The target is the aminoacrylate peracid reductase RutC from Actinomycetes, an enzyme of pyrimidine breakdown; the chain shown may be one domain of it. The binder is a nanobody, a single antibody domain that contacts its target mainly through three loops, CDR1, CDR2 and CDR3. All structures and outcomes described here came from a structure prediction model, and none was tested in an assay. Both chains are numbered sequentially from their first residue.

Target sequence: MTIQKVNPDTIAPPHGHAQVIVATGSKHVYISGQIAIDVDEKLLGEGDYETQGYHTVKNAYAAIAASGATPKDVVRVMVYVVDPTQEHLEKLYVGLAKATSEAGGSTTAMTLIGVVGLSTPGALVEADMTAIID

Starting nanobody: QVQLQESGGGSVQAGGSLTLSCAASGYTSSIFIMGWFRQAPGKENEGVAAIIGGDFYITYADSVKGRFTISRDNAKDTVYLRMNSLKPEDTAIYYCASRTLSNDNAGDFDYWGQGTQVTVSS

The two are predicted to dock like this:
Amino acid sequence: MTIQKVNPDTIAPPHGHAQVIVATGSKHVYISGQIAIDVDEKLLGEGDYETQGYHTVKNAYAAIAASGATPKDVVRVMVYVVDPTQEHLEKLYVGLAKATSEAGGSTTAMTLIGVVGLSTPGALVEADMTAIID
Amino acid sequence: QVQLQESGGGSVQAGGSLTLSCAASGYTSSIFIMGWFRQAPGKENEGVAAIIGGDFYITYADSVKGRFTISRDNAKDTVYLRMNSLKPEDTAIYYCASRTLSNDNAGDFDYWGQGTQVTVSS
């Protein structure tokens, strides 16, 4: 199992992500999208992008761990955000970074997309992850 | 139990450059944001630049974009602010600040340096 980060000079430099991940491994781990809810399906951080970003990533790492993967095995993150104003995104990035830092995760390939809404009322942030392990 | 120490402040002419340093010591593994704030005479403290996570996200105040660059040396627990094209308006006390993983208050920084003066003359 190997994970290689590549940032070619032929495209824009990265900002807190890797432009390319090249990975090898016998198992490919895919999780369903996670949002900021607890095990009782209670929304955490209503109206609060930082809190929802934090708990979304914590839940995503908990899902990844079911496979035996760790946060360092994550190669790609997709983030879906409702109403992605600059103010909301700055708060979101703090929450994402806090959860990632607590768990010892590292930069990955990442796409963040603004959406009109998410399927759970009050959810502002959803994320899924892909990990590669042996 | 984080201590922050700024250095590199001083006086320069308008158009000049300075680089500020902020060295962190103590329980530095808990830090997930390091940033710079400034306070000019008679004005409120304002955010200048921050690094969120190791290299996860970098943000700048609109007034300094394109002129200032924040960077971090994780091996030395040190954050730098390279300030180019300085203007008299950049005159302020510059503070290094950090937010640790134990701080759950959104937007708050829990450890601050003592500040370093930057003076830009016309």

The site on the target was largely helical. Y93, V94, L96 and A97 gave it a greasy center, with M110 from a strand beside them. Charged residues lay around this patch: E50, K98 and E102. The loop residue G16 sat at one edge. In the starting model, the binder's F32 and I33 (CDR1) and I52, F56 and Y57 (CDR2) covered the greasy part, and the backbones of D55 and F56 hydrogen-bonded to the backbone of G16. In CDR3, R99 formed a salt bridge with E50, D104 formed one with K98, and L101 packed against E102.

The first design carried R99H. In the starting nanobody, R99 paired with the target's E50, although it also lay close to the like-charged K98. The mutation was predicted to be strongly harmful and was not kept. The model no longer placed the binder with confidence, so no contacts could be read for H99. Histidine is shorter than arginine and mostly uncharged at neutral pH, which probably weakened the pairing with E50.

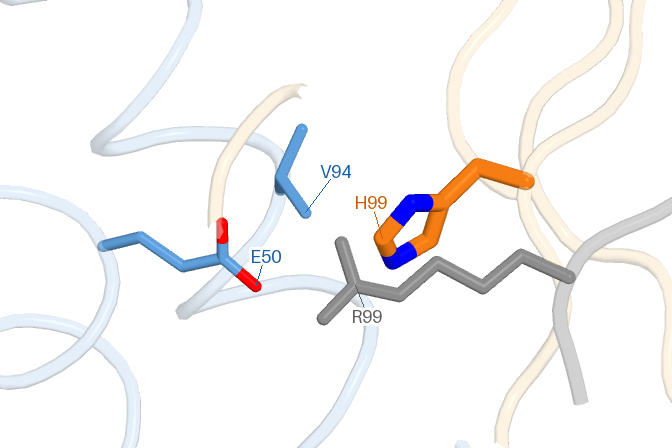
Close-up of R99H, with the old side chain in gray, the new one in orange and target residues E50 and V94 in blue. The close-ups each come from a single predicted structure, whose polar contacts are dashed; the description keeps to bonds found in a majority of the models.

The second design combined D55I, R99P and D104G, again on the starting nanobody. D55 held G16 through its backbone, while R99 and D104 made the salt bridges to E50 and K98. Together the mutations were computed to be very unfavorable, and the starting nanobody remained the best design so far. The binder's placement was again uncertain. Losing both charged partners at once is a likely reason, but the share of each mutation cannot be told.

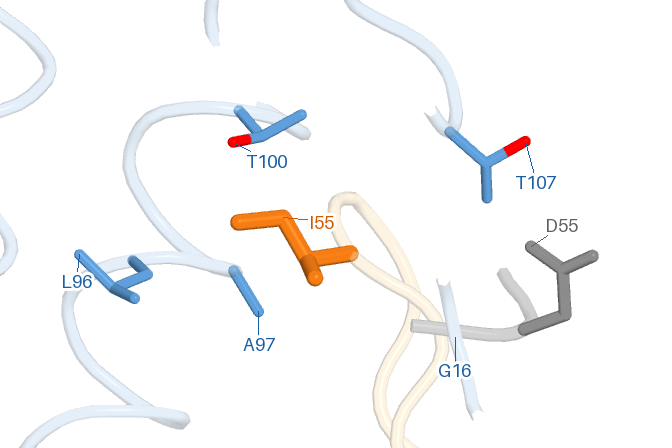
Close-up of D55I, the variant laid onto the earlier design's pose, with target residues G16, L96, A97, T100 and T107.

I58T, D104F and A106P came next. I58 had no steady contact with the target, D104 bridged to K98, and A106 only grazed E50. The set was predicted to be highly deleterious and was dropped, with no reliable pose to show what the new residues did. Phenylalanine cannot replace the negative charge that faced K98, which may have contributed alongside the other two changes.

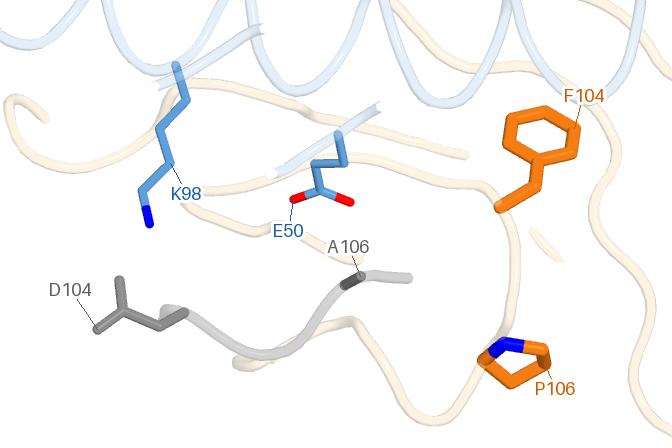
Close-up of D104F and A106P, the variant laid onto the earlier design's pose, with target residues E50 and K98.

Another design paired F32L with A106I. F32 had packed on V94 and K98, and A106 had made only slight contact with E50. This pair was predicted to be neutral, so the best design so far did not change. L32 packed on A97 and K98, and I106 reached K91. Y57 also gained packing on L89 and T59 a hydrogen bond to Q86, while L101 lost E102. Leucine is still greasy, which probably let it stand in for phenylalanine.

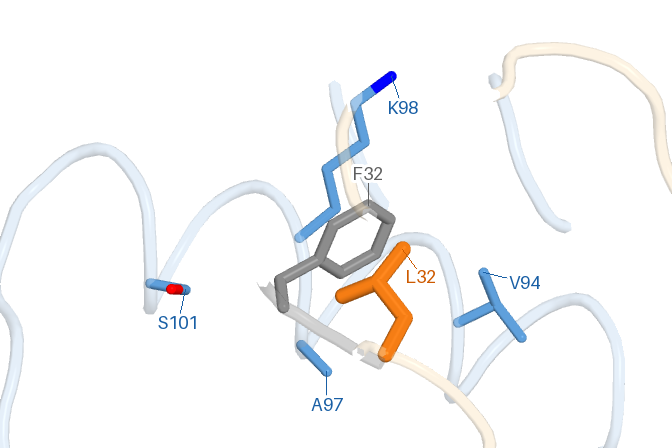
Close-up of F32L, with target residues V94, A97, K98 and S101.

F56K and D104Y were then tried together. F56 had packed on Y93, L96, A97 and M110 besides its backbone bond to G16, and D104 had held K98. The pair was computed to be strongly unfavorable and was set aside. The model gave no dependable position for either new residue. A charged lysine suits a greasy pocket poorly, and tyrosine lacks the charge that paired with K98; either change could have done the damage.

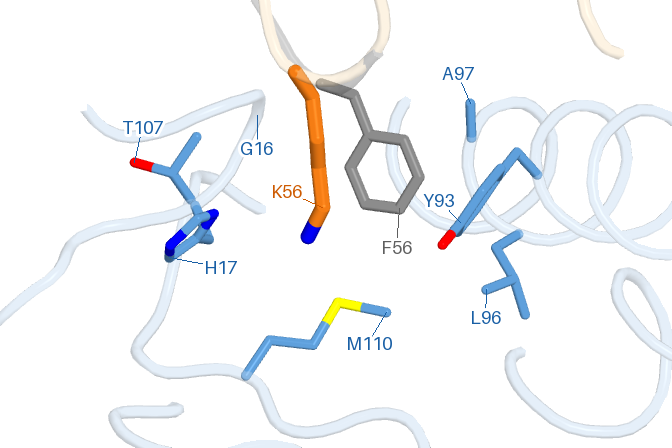
Close-up of F56K, the variant laid onto the earlier design's pose, with target residues G16, H17, Y93, L96, A97, T107 and M110.

The next design kept D104 but carried F56G and Y57S. These replaced the broad packing of F56 and the contact of Y57 with Y93. The outcome was predicted to be severely harmful, and neither mutation was carried forward. Confidence in the pose was lost here too. The two changes removed both aromatic rings from the greasy patch, the likeliest cause, though which ring mattered more was not separated.

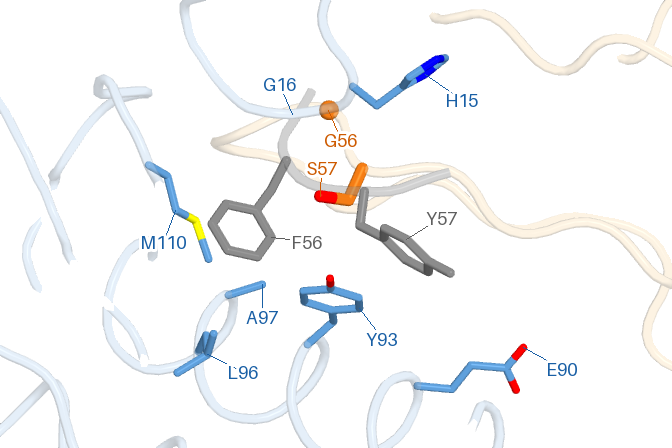
Close-up of F56G and Y57S, the variant laid onto the earlier design's pose, with target residues H15, G16, E90, Y93, L96, A97 and M110.

F32N was tested alone, in place of the phenylalanine that packed on V94 and K98. It was predicted to be deleterious, though not among the most damaging changes, and F32 stayed. No trustworthy contacts could be assigned to N32. Asparagine is polar and smaller, so it probably covered V94 less well.

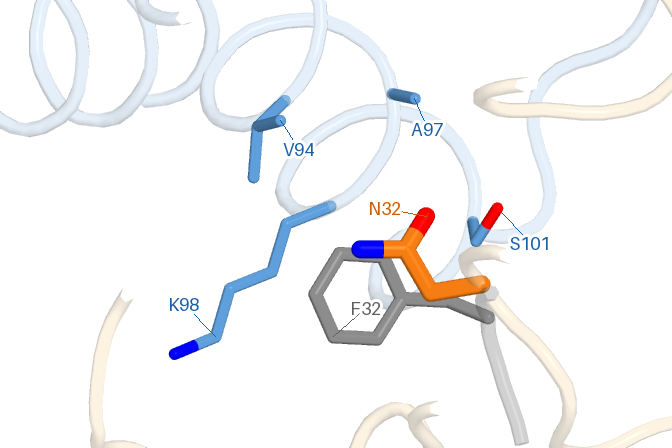
Close-up of F32N, with target residues V94, A97, K98 and S101.

In the following design, L101W was joined by S102E. L101 had packed on E102 of the target, while the binder's S102 had no steady contact. The pair was predicted to be beneficial and became the best design so far. W101 now packed on K98, S101 and E102, whereas the binder's E102 still touched nothing steadily. The larger aromatic surface of tryptophan probably helped, although S102E was not tested apart from it.

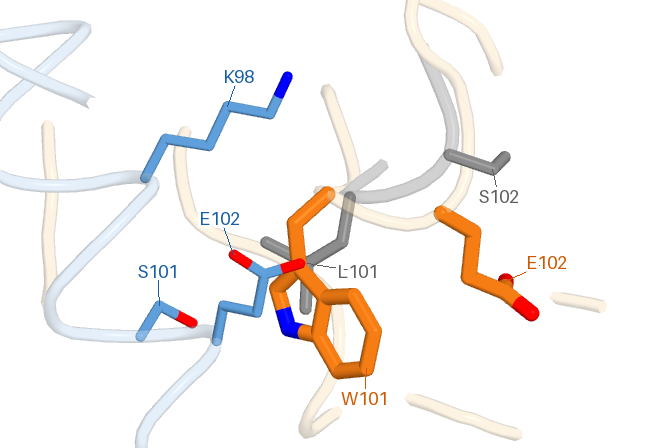
Close-up of L101W and S102E, with target residues K98, S101 and E102.

I33M was made on that improved nanobody. I33 packed on V94. The single mutation was computed to be favorable and was kept. M33 still packed on V94, while the backbone bond from D55 to G16 and the packing of F56 on L96 disappeared. The listed contacts therefore do not explain the gain.

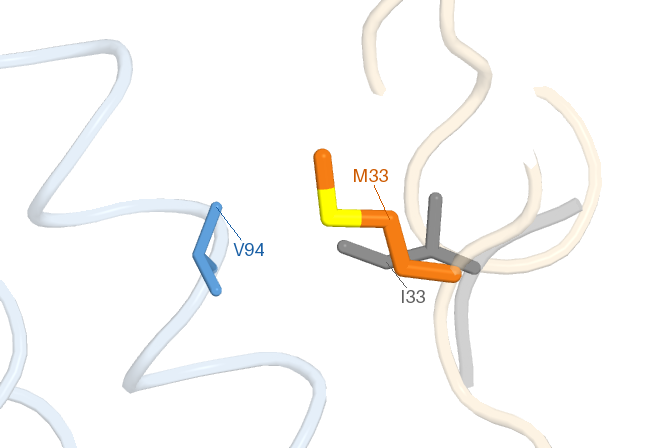
Close-up of I33M, with target residue V94.

F32W followed, at a position where phenylalanine now packed on V94, A97 and K98. The mutation was predicted to be extremely unfavorable, and F32 was retained. The binder could not be placed reliably. Since tryptophan is also greasy and aromatic, its greater size is the more likely problem.

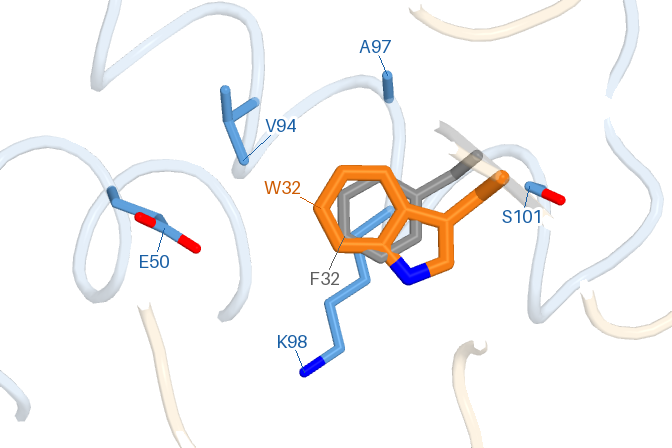
Close-up of F32W, with target residues E50, V94, A97, K98 and S101.

The design after that carried S29T and W101T. S29 made only light contact with S101, while W101 packed on K98, S101 and E102 and hydrogen-bonded to S101. The pair was predicted to be harmful and was rejected. T101 still packed on the same three residues but lost the hydrogen bond, and I52 lost Y93. S30 now packed on S101, the backbone of N103 bonded to K98, and R99 came near the like charge of K98. Threonine's smaller surface may have weakened the contact.

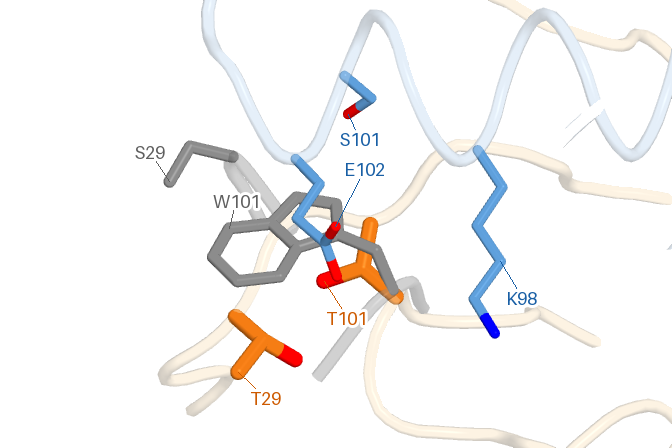
Close-up of W101T and S29T, with target residues K98, S101 and E102.

M34T, G54D and G107R were introduced together. Neither M34 nor G54 had a steady target contact, and G107 barely met E50. The set was predicted to be helpful, and all three mutations were carried forward. R107 formed a salt bridge with D48 and packed on E50, T34 and D54 remained without steady contacts, and the backbone of S29 gained a hydrogen bond to S101. Arginine's positive charge suits this acidic corner, which probably accounts for some of the gain, but the three were not separated.

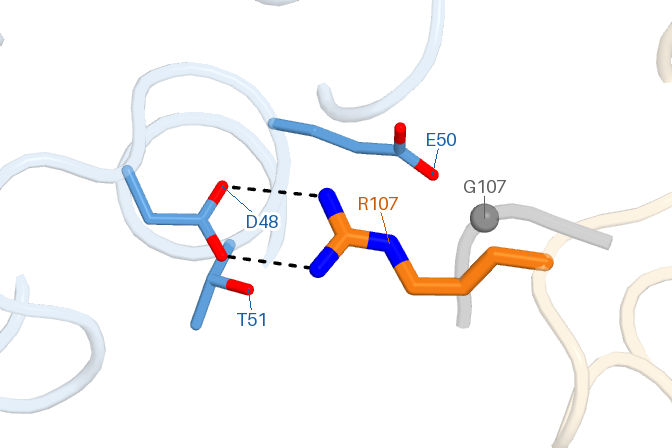
Close-up of G107R, with target residues D48, E50 and T51.

G53S, F56G and D104E were placed on this new best design. G53 lightly touched A97, F56 packed on G16, Y93 and M110, and D104 packed on and bridged to K98 while lying close to the like-charged E50. The combination was computed to be profoundly unfavorable and was discarded. G56 kept only a slight contact with G16, and E104 met K98 through a backbone hydrogen bond, without the salt bridge. S29 lost its bond to S101, Y57 its bond to E90, and W101 its packing on K98. D55 regained its backbone bond to G16, and T59 packed on E90. The missing aromatic ring at position 56 is a probable contributor.

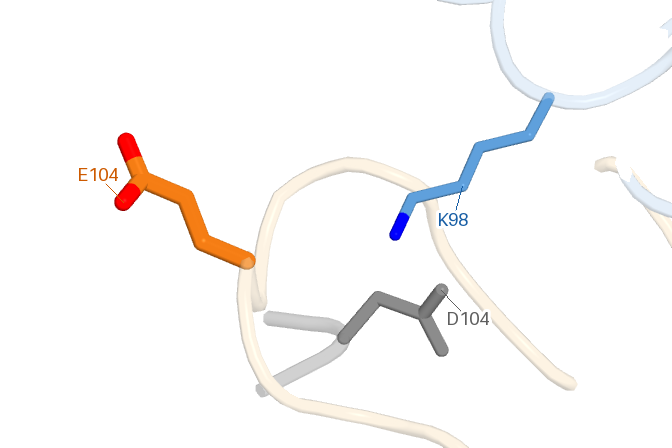
Close-up of D104E, the old binder laid onto the new pose, with target residue K98.

D54G, W101T and R107G formed another combination. D54 had no steady contact, W101 covered K98, S101 and E102, and R107 held D48 and E50. The outcome was predicted to be deleterious, and the three residues were left as they were. T101 kept S101 and E102 but not K98, and G107 only skimmed E50. The S29 bond to S101 and the D104 packing on K98 were also lost, while the backbone of N103 bonded to K98. Loss of the R107 charge and the W101 surface may both have counted.

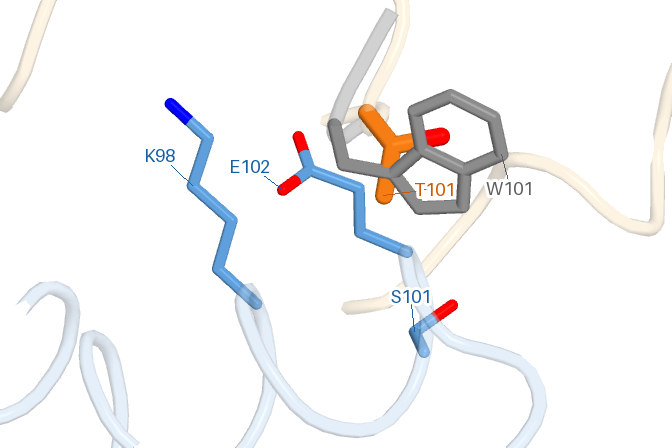
Close-up of W101T, with target residues K98, S101 and E102.

I31A was a single mutation at a CDR1 residue that only brushed S101. It was predicted to be very harmful and was not adopted. A31 had no steady contact, W101 lost its hydrogen bond to S101, and D104 lost its packing on K98. D55 regained its backbone bond to G16, and F56 its packing on L96. These modest shifts do not account for so large a drop.

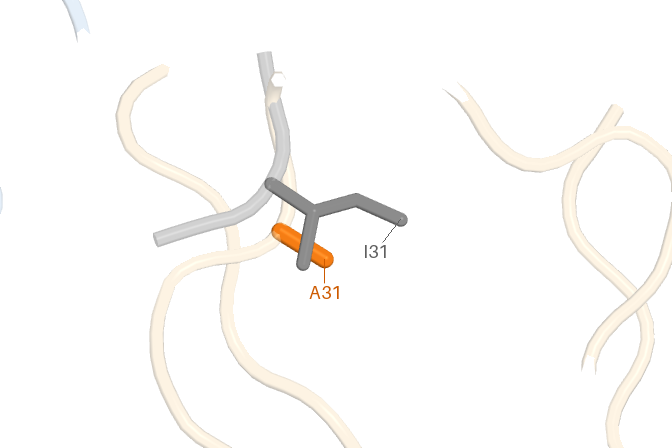
Close-up of I31A, with no target residue close enough to be drawn.

The overall best design therefore carried I33M, M34T, G54D, L101W, S102E and G107R, and was predicted to be far better than the starting nanobody.

Final nanobody: QVQLQESGGGSVQAGGSLTLSCAASGYTSSIFMTGWFRQAPGKENEGVAAIIGDDFYITYADSVKGRFTISRDNAKDTVYLRMNSLKPEDTAIYYCASRTWENDNARDFDYWGQGTQVTVSS

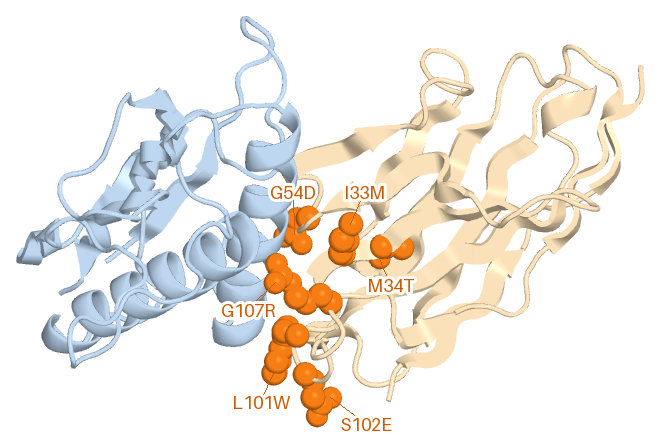
The whole final complex, with the target in pale blue, the binder in pale orange and the side chains that differ from the start as orange spheres.

For this target, the predictions favor a greasy center ringed by matched charges. Position 32 favors a mid-sized greasy side chain against V94 and A97: phenylalanine served, leucine was tolerated alongside A106I, and asparagine and tryptophan were unfavorable. Methionine is favored at 33. An aromatic ring at 56 appears important, since lysine and glycine fared badly, though always in combinations. Y57 probably helps through Y93 and E90.

Among the charges, arginine at 99 is the clearest need, facing E50. Aspartate at 104 appears to suit K98; every replacement tried, even glutamate, came in a failed combination. Tryptophan at 101 is favored over K98, S101 and E102, and arginine at 107 near D48 and E50, both with the doubt that they were never tested alone. I31 is best left in place, although its contacts do not show why. The predictions advise against putting polar or charged groups into the greasy center, oversized rings at 32, or changes that remove the charges facing E50 and K98.